The target is a nucleotidyltransferase domain-containing protein from an Anaerolineales bacterium, or possibly one domain of it. The site combines helices, strands and loops, and presents both hydrophobic and charged side chains. The binder is an antibody Fv.

Target: MVAQPILDNIQRYIHALEQHGLSVSQVALFGSYASGQTNEWSDIDLIVISPSFDGSVSIEDVNLLWHTTLEVDNRIEPIACGQKQWQEDMVTPLLNVARREGIVIKPVAEPA

Starting design: VH: QVQLVQSGGGLVKPGGSLRLSCAASGFTLSGLHMSWIRQAPGKGLEWVSDIYSSGSYTEYADFVKGRLTISRDNVKNSMYLHMNSLRVEDTAVYYCARLSHSRPVWGQGTLVTVSA VL: EIVMTQSPGTLSLSPGETATLSCRASQMIDPSSVAWYQQRRGQAPRLLIYGVDIRYTDTPDRFRGSGSGTDFILTISRLEPEDFAVYYCQYLGLQPTTFGQGTKLEIK

Here is the predicted structure of the unmutated complex.
């Protein structure tokens, strides 16, 4: 069970990324916060899934991922993943772990 | 206050077996990406094995495949490296680590010496 | 597998100089997957830089990381005696973790 304050911070992180121009399809939360056995030393492990990461990942977008953690919650550990890779790569162990044991969180749309 | 405490090393003859232990304190191992890394005397850091999440996925470096097994006991909050068919070239300090970009935790290291 | 190749193997410099340590990945990688560790003789590795250019807690500002694509750099300005150690780059991302073979920074 993921605590609501953690979910709120993840949504704030997604929103901040989108405000800076990164399209976020979804994130996959894995690790300690997905299992619910956490303390203040636990990282918020996220796979950030975006069509912007298909093919290659721009240095601007990667820097945005990490610098945005400093704005929102510095426990967040983002890993970039293309939308195509998320759907098709069945051999990378971390992706398989995230799909089977993680929690997929989709952006909450906010009315303008 | 957050630490990994290692034990179980020692001297063993080629072909022998050892179990290295790594106990976490101040954080929970369950659900984490945990690793074993080794360093032979005078050499660099060398990745040995990973265990992901609940233990569903494990990976091993080619030079240890079939001889070493990583495992995790969530009740004891501990990780193990089961070492079999040891060779002289396995002589190294073995570190357990929770890998994290911004907040890694490393154990103190355990020396394994394989000598005829 | 991502192979990280460091150069030079050994770098001999004097205190006060600037060190430039290189790390090359075997394929293009996410630059945020790159970290740098310092290891002084007889000690466990210590994190210096993560996310390619973010200094870890208590890392002096003379340590700077940079790079993209396959080429990553650790720059150490105004070398202090305690900076003479071995440095490892690390890949930590979607693929299994790997380390470079190390660069020994030694006093000239």
């Amino acid at each position: 069970m993921v605590a609501q304050p953690i979910l709120d911070n993840i949504q704030r992180y997604i929103h901040a990324l989108e405000q800076h121009g990164l399209s976020v399809s979804q994130v996959a939360l894995f690790g300690s916060y997905a299992s619910g056995q956490t303390n203040e030393w636990s990282d918020i492990d996220l796979i950030v899934i975006s069509p912007s990461f298909d093919g290659s990942v721009s240095i601007e977008d990667v820097n945005l991922l990490w610098h945005t953690t400093l704005e929102v919650d510095n426990r967040i550990e983002p890993i970039a993943c293309g939308q195509k890779q998320w759907q098709e790569d069945m051999v990378t162990p971390l992706l398989n772990v995230a799909r089977r044991e993680g929690i997929v969180i989709k952006p909450v749309a906010e009315p303008a | 206050q957050v630490q990994l405490v290692q034990s179980g090393g020692g001297l063993v003859k080629p072909g022998g077996s050892l179990r290295l232990s790594c106990a976490a304190s101040g954080f929970t191992l369950s659900g984490l990406h945990m690793s074993w890394i080794r360093q032979a005397p005078g050499k660099g850091l060398e990745w040995v094995s990973d265990i992901y999440s609940s233990g569903s996925y494990t990976e091993y470096a080619d030079f240890v495949k079939g001889r070493l097994t990583i495992s995790r006991d969530n009740v004891k909050n501990s990780m193990y490296l089961h070492m079999n068919s040891l060779r002289v070239e396995d002589t190294a300090v073995y570190y357990c680590a929770r890998l994290s970009h911004s907040r890694p935790v490393w154990g103190q290291g355990t020396l394994v010496t394989v000598s005829a | 597998e991502i192979v990280m190749t460091q150069s030079p193997g050994t770098l001999s410099l004097s205190p006060g100089e600037t060190a430039t340590l290189s790390c090359r990945a075997s394929q293009m990688i996410d630059p945020s997957s790159v970290a740098w560790y310092q290891q002084r003789r007889g000690q466990a590795p210590r994190l210096l830089i993560y996310g390619v250019d973010i200094r870890y807690t208590d890392t002096p500002d003379r340590f700077r990381g940079s790079g993209s694509g396959t080429d990553f750099i650790l720059t150490i300005s105004r070398l202090e005696p305690e900076d003479f150690a071995v440095y490892y780059c690390q890949y930590l991302g979607l693929q299994p973790t790997t380390f470079g073979q190390g660069t020994k920074l030694e006093i000239k």

Every structure and outcome here comes from a prediction model, and none has been tested experimentally. Numbering is sequential along each chain. Binder residues carry VH or VL, and all others are the target's. Each trial is compared with the parent, the best design up to that point.

What happens with VH G31S and VH R98F together? The CDR-H1 glycine grazes target G31 and S32, and the CDR-H3 arginine hydrogen-bonds to the W41 backbone.

Result: Predicted affinity decreases sharply, and the starting design remains the parent. The variant cannot be placed reliably, so its contacts are unknown. Phenylalanine cannot make the arginine's hydrogen bond, but either substitution could be responsible.

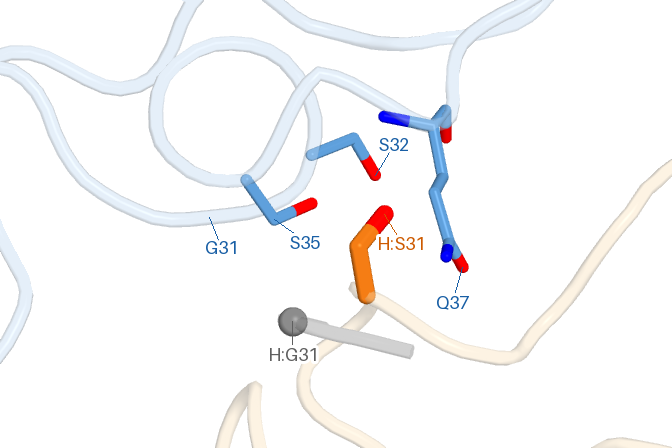
VH G31S, laid onto the parent's pose near target G31, S32, S35 and Q37, with the old residue gray, the new one orange and the target blue. Throughout, dashed lines are the polar contacts of just the one model drawn; the text follows the consensus of the predictions, so the two can differ.

How does VH S102R fare? This CDR-H3 serine hydrogen-bonds to E77 through both backbone and side chain.

Result: The substitution is predicted to strengthen binding and is carried forward. Arginine keeps the backbone bond to E77, lies against W66 and N74, and hydrogen-bonds to T69 and the backbones of N74 and I76. Its length probably lets it reach partners that serine cannot.

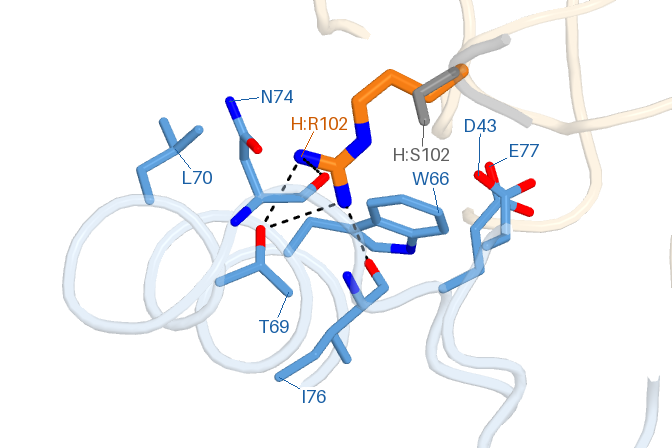
VH S102R among target W66, T69, N74, I76 and E77.

What do VL V52L and VL I54L do in CDR-L2? The valine brushes I59, and the isoleucine rests on W66.

Result: Predicted affinity increases, and both join the parent. VL L52 still only brushes I59, while VL L54 touches H67 as well as W66. Leucine's shape may suit this helix better, although the trial does not separate the two substitutions.

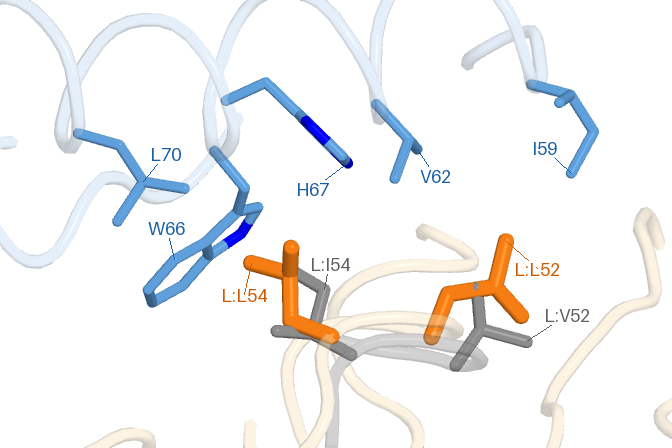
VL V52L and VL I54L beside target I59, V62, W66, H67 and L70.

What about VH H101R? This CDR-H3 histidine sits against W66 and E77, hydrogen-bonding to E77 through backbone and side chain.

Result: The calculation disfavors it, so the parent stands. Arginine contacts W66 and I79, bonds to the P78 backbone and keeps the backbone bond to E77, but loses the side-chain bond. Despite its positive charge, it seems to fit the glutamate less well than histidine.

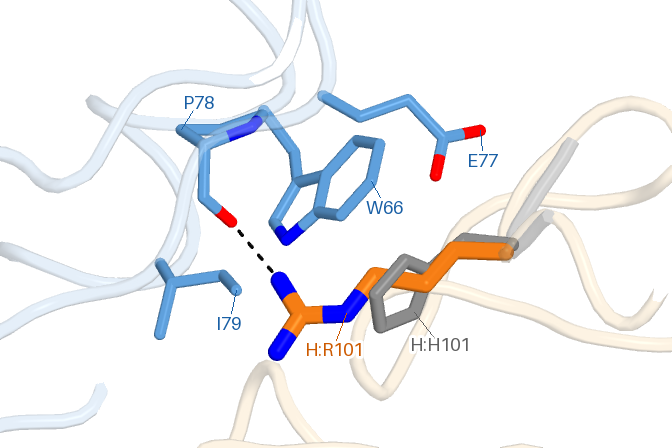
VH H101R with target W66, E77, P78 and I79.

What follows from pairing VH Y57S with VH R98P? In the parent, the CDR-H2 tyrosine covers P93, N96 and V97 and hydrogen-bonds to N96. The arginine bonds to the W41 backbone and forms a salt bridge with D43.

Result: The pair is predicted to impair binding severely and is dropped. Serine only skims V97 and R100, and proline makes no lasting contact. Losing either the ring or the salt bridge could explain this, and proline may also distort the loop.

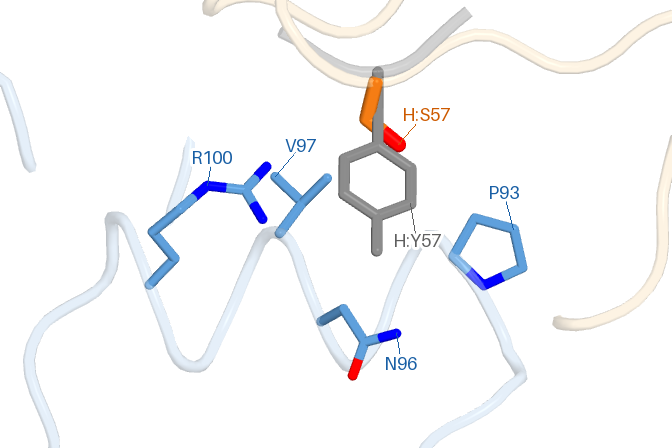
VH Y57S facing target P93, N96, V97 and R100.

How does the design respond to VL L54G? The leucine lies against W66 and H67.

Result: Predicted affinity decreases, and leucine stays. Glycine has no stable contact with the target, which suggests that hydrophobic cover of this helix contributes.

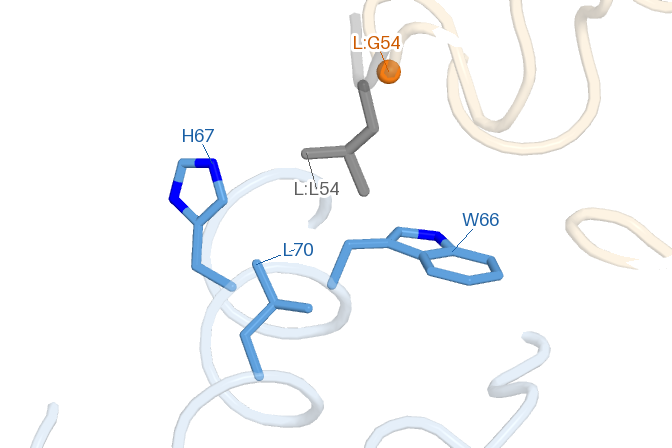
VL L54G near target W66, H67 and L70.

What comes of VH Y57I with VL S32H? The tyrosine contacts P93, N96 and V97, with a hydrogen bond to N96. The CDR-L1 serine touches V62 and W66 and hydrogen-bonds to W66.

Result: This combination is predicted to weaken binding and is set aside. Isoleucine touches V97 and R100, histidine touches V62, N63 and W66, and both hydrogen bonds disappear. VL Y50 and VL L54 also lose contact with the helix. The bulkier histidine may displace them, but neither substitution is tested alone.

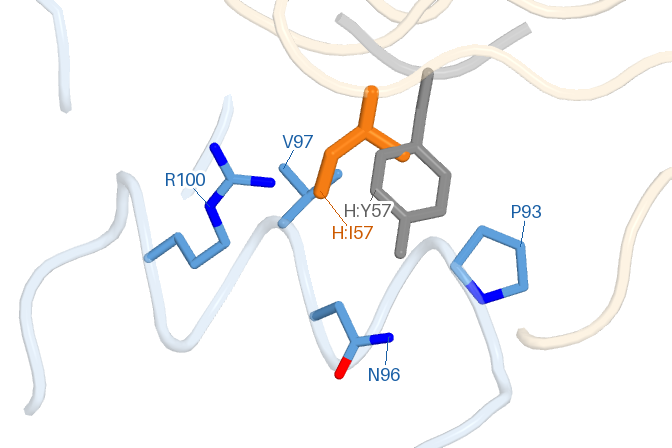
VH Y57I beside target P93, N96, V97 and R100.

What is the effect of VL G93T? This CDR-L3 glycine makes only glancing contact with target L94.

Result: It is strongly disfavored by the calculation, and glycine stays. Threonine hardly reaches I79 and target L94, while neighboring VL L94 loses L95 and VL Q95 loses its hydrogen bond to T92. The loop may need glycine's small size or backbone freedom.

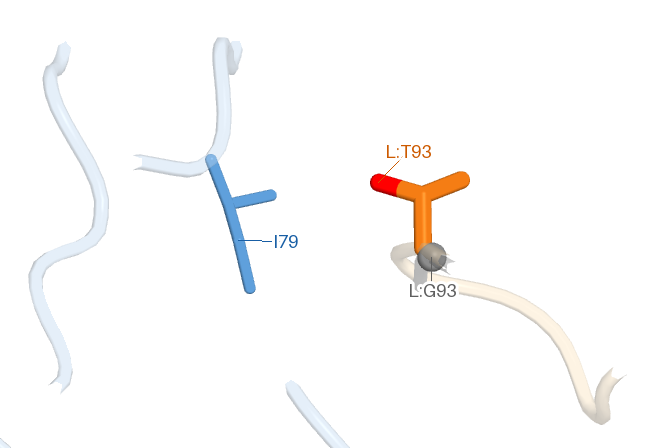
VL G93T near target I79.

How do VH S30V and VH L32F behave in CDR-H1? The serine rests on Q37, and the leucine just reaches target S32.

Result: Predicted affinity decreases, and neither is kept. Valine retains Q37 and phenylalanine meets target S32 and S42, but VH R98 loses its salt bridge to D43. Added hydrophobic bulk may be a poor trade on this polar patch.

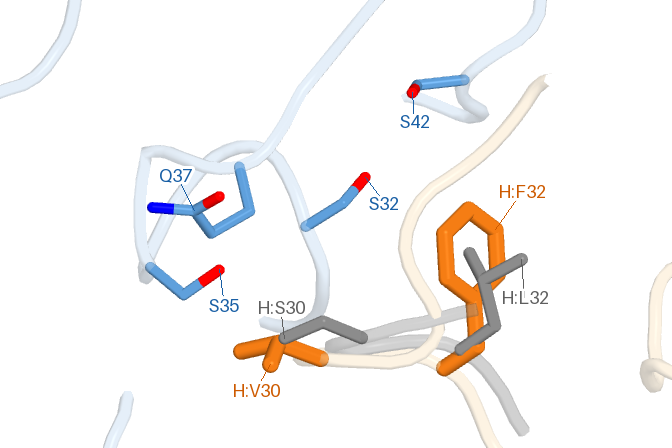
VH S30V and VH L32F with target S32, S35, Q37 and S42.

What does VL D30A do? This CDR-L1 aspartate lies against V57.

Result: It is predicted to weaken binding greatly, leaving the parent unchanged. Alanine has no persistent target contact, and VL S32 no longer rests on W66. These losses do not readily explain so large an effect; aspartate may help shape the loop.

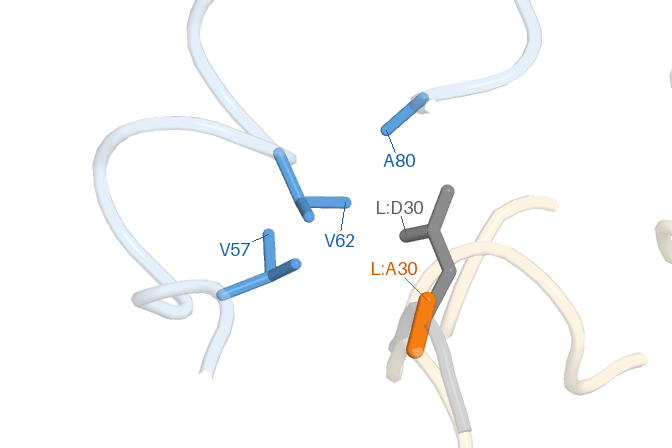
VL D30A near target V57, V62 and A80.

Where do VH S56Y and VH R98K lead? The CDR-H2 serine hydrogen-bonds to R100 and E101, while the arginine engages the W41 backbone and D43.

Result: The calculation favors the pair, and both enter the parent. Tyrosine trades the hydrogen bonds for packing against R100. Lysine gives up the W41 bond but keeps the D43 salt bridge, and VH F27 now contacts W41. Retaining the charge may explain why lysine is tolerated, though neither substitution can take sole credit.

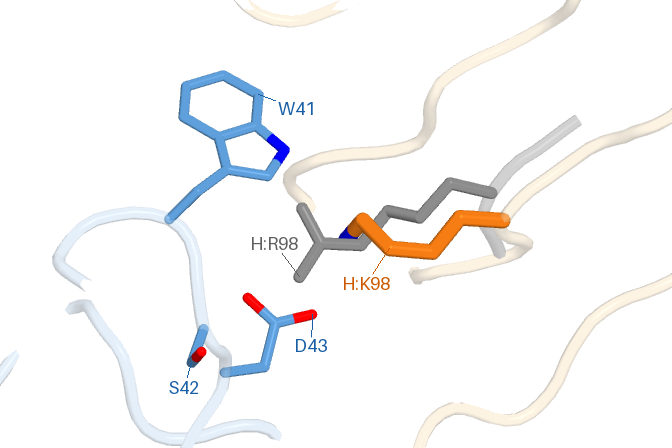
VH R98K with target W41, S42 and D43.

What happens with VL L94F? This CDR-L3 leucine nestles against I79 and L95.

Result: Predicted affinity decreases, so leucine is retained. Phenylalanine keeps those contacts and adds I47, A80, C81, T92 and target L94, while VH H101 loses contact with I79. The broader contact does not explain the outcome; the ring may crowd the patch.

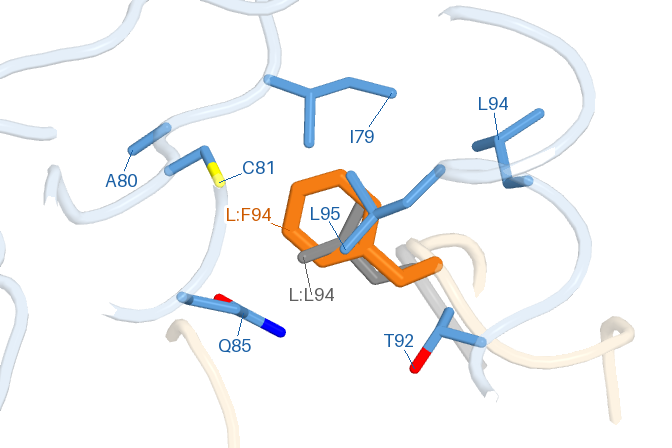
VL L94F among target I79, A80, C81, T92, L94 and L95.

And VL D30S? The parent's aspartate still touches V57.

Result: Serine is predicted to impair binding and is not adopted. It preserves the V57 contact, yet VL P31 loses I59 and VH F27 loses W41. Since alanine also fares worse than aspartate, the carboxylate may matter, perhaps by organizing CDR-L1.

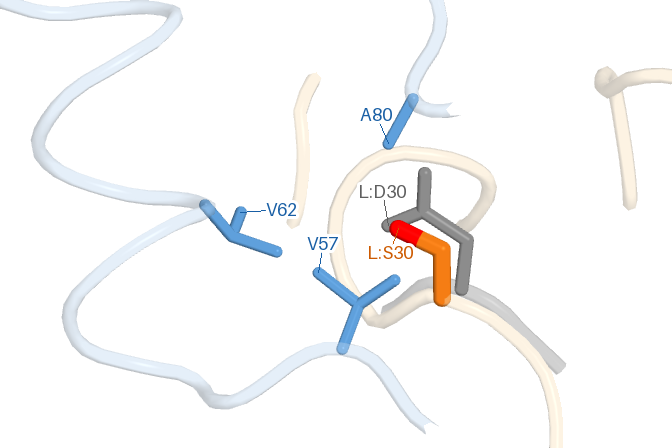
VL D30S near target V57, V62 and A80.

What changes with VL P31L? This CDR-L1 proline sits against I59 and V62.

Result: The substitution is predicted to improve binding and becomes part of the parent. Leucine itself touches only V62. Next door, VL S32 leaves V62, contacts I79, and gains hydrogen bonds from its own backbone to W66 and to the A80 backbone. Removing proline's constraint probably lets the loop settle differently.

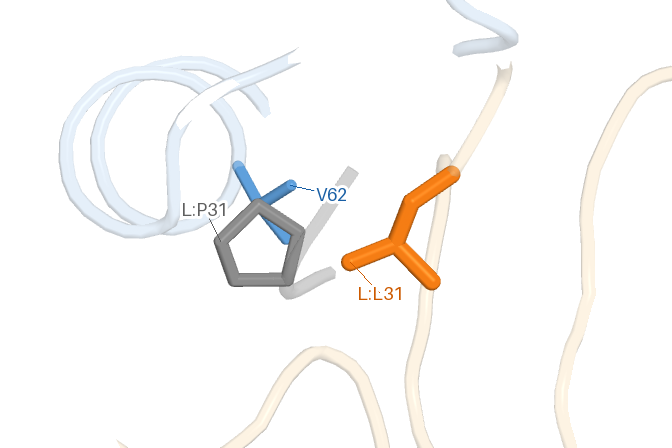
VL P31L beside target V62, with the old binder laid onto the new pose.

How do VH Y56L and VL Y50L fare together? The CDR-H2 tyrosine lies on R100, and the VL framework tyrosine on W66.

Result: Predicted affinity decreases, and both tyrosines stay. VH L56 loses R100 and merely grazes E101, while VL L50 still contacts W66. Flat rings may suit these partners better, but the individual effects are unresolved.

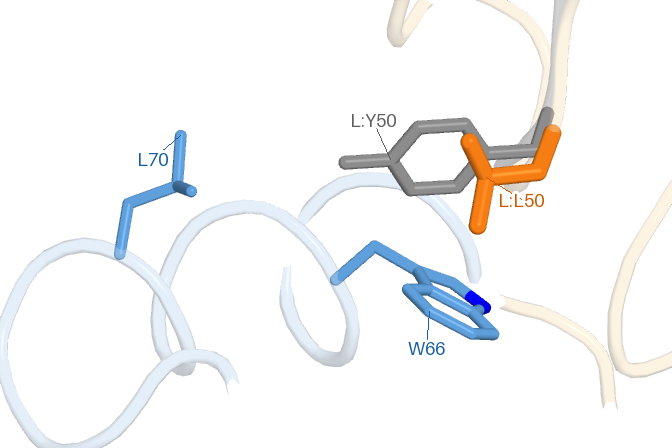
VL Y50L near target W66 and L70.

The best design overall carries VH S56Y, R98K and S102R, and VL P31L, V52L and I54L. Its predicted affinity is far higher than that of the starting design, and its interface is modelled with confidence.

Final design: VH: QVQLVQSGGGLVKPGGSLRLSCAASGFTLSGLHMSWIRQAPGKGLEWVSDIYSSGYYTEYADFVKGRLTISRDNVKNSMYLHMNSLRVEDTAVYYCAKLSHRRPVWGQGTLVTVSA VL: EIVMTQSPGTLSLSPGETATLSCRASQMIDLSSVAWYQQRRGQAPRLLIYGLDLRYTDTPDRFRGSGSGTDFILTISRLEPEDFAVYYCQYLGLQPTTFGQGTKLEIK

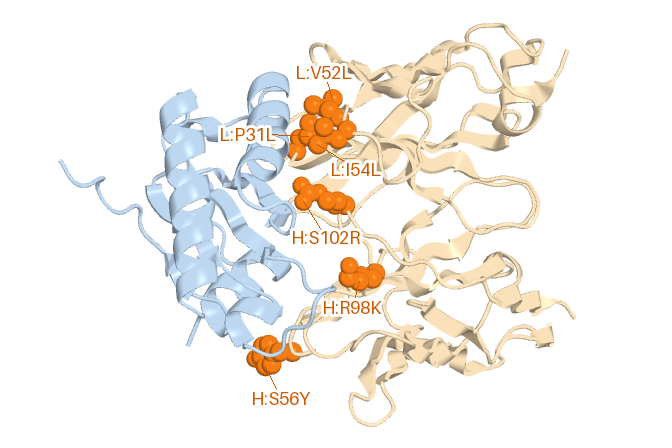
The whole final complex, with the target pale blue, the binder pale orange and side chains that differ from the start as orange spheres.

What, then, does this target want from a binder? At D43 and E77, the predictions favor a polar, positively charged CDR-H3. VH K98 and VH R103 form salt bridges with D43, VH S100 hydrogen-bonds to both acids, and VH H101 rests on E77 and W66. A long hydrogen-bond donor, VH R102, reaches T69 and N74.

Along the helix from I59 to L70, and especially around W66, they favor hydrophobic cover from VL L31, VL Y50, VL L52 and VL L54, with a small polar VL S32 and aspartate at VL 30. The helix from P93 to E101 takes tyrosines at VH 52, 56 and 57, while VH S54 hydrogen-bonds to E101. At I79 and L95, the preference is for leucine at VL 94 with glycine at VL 93.

The predictions argue against enlarging VL G93, VL L94 or VH H101, and against trimming VL D30 or VL L54. Less certainly, because the substitutions come in pairs, they disfavor removing the charge at VH 98, replacing the interface tyrosines, or adding hydrophobic bulk at VH 30 and 32.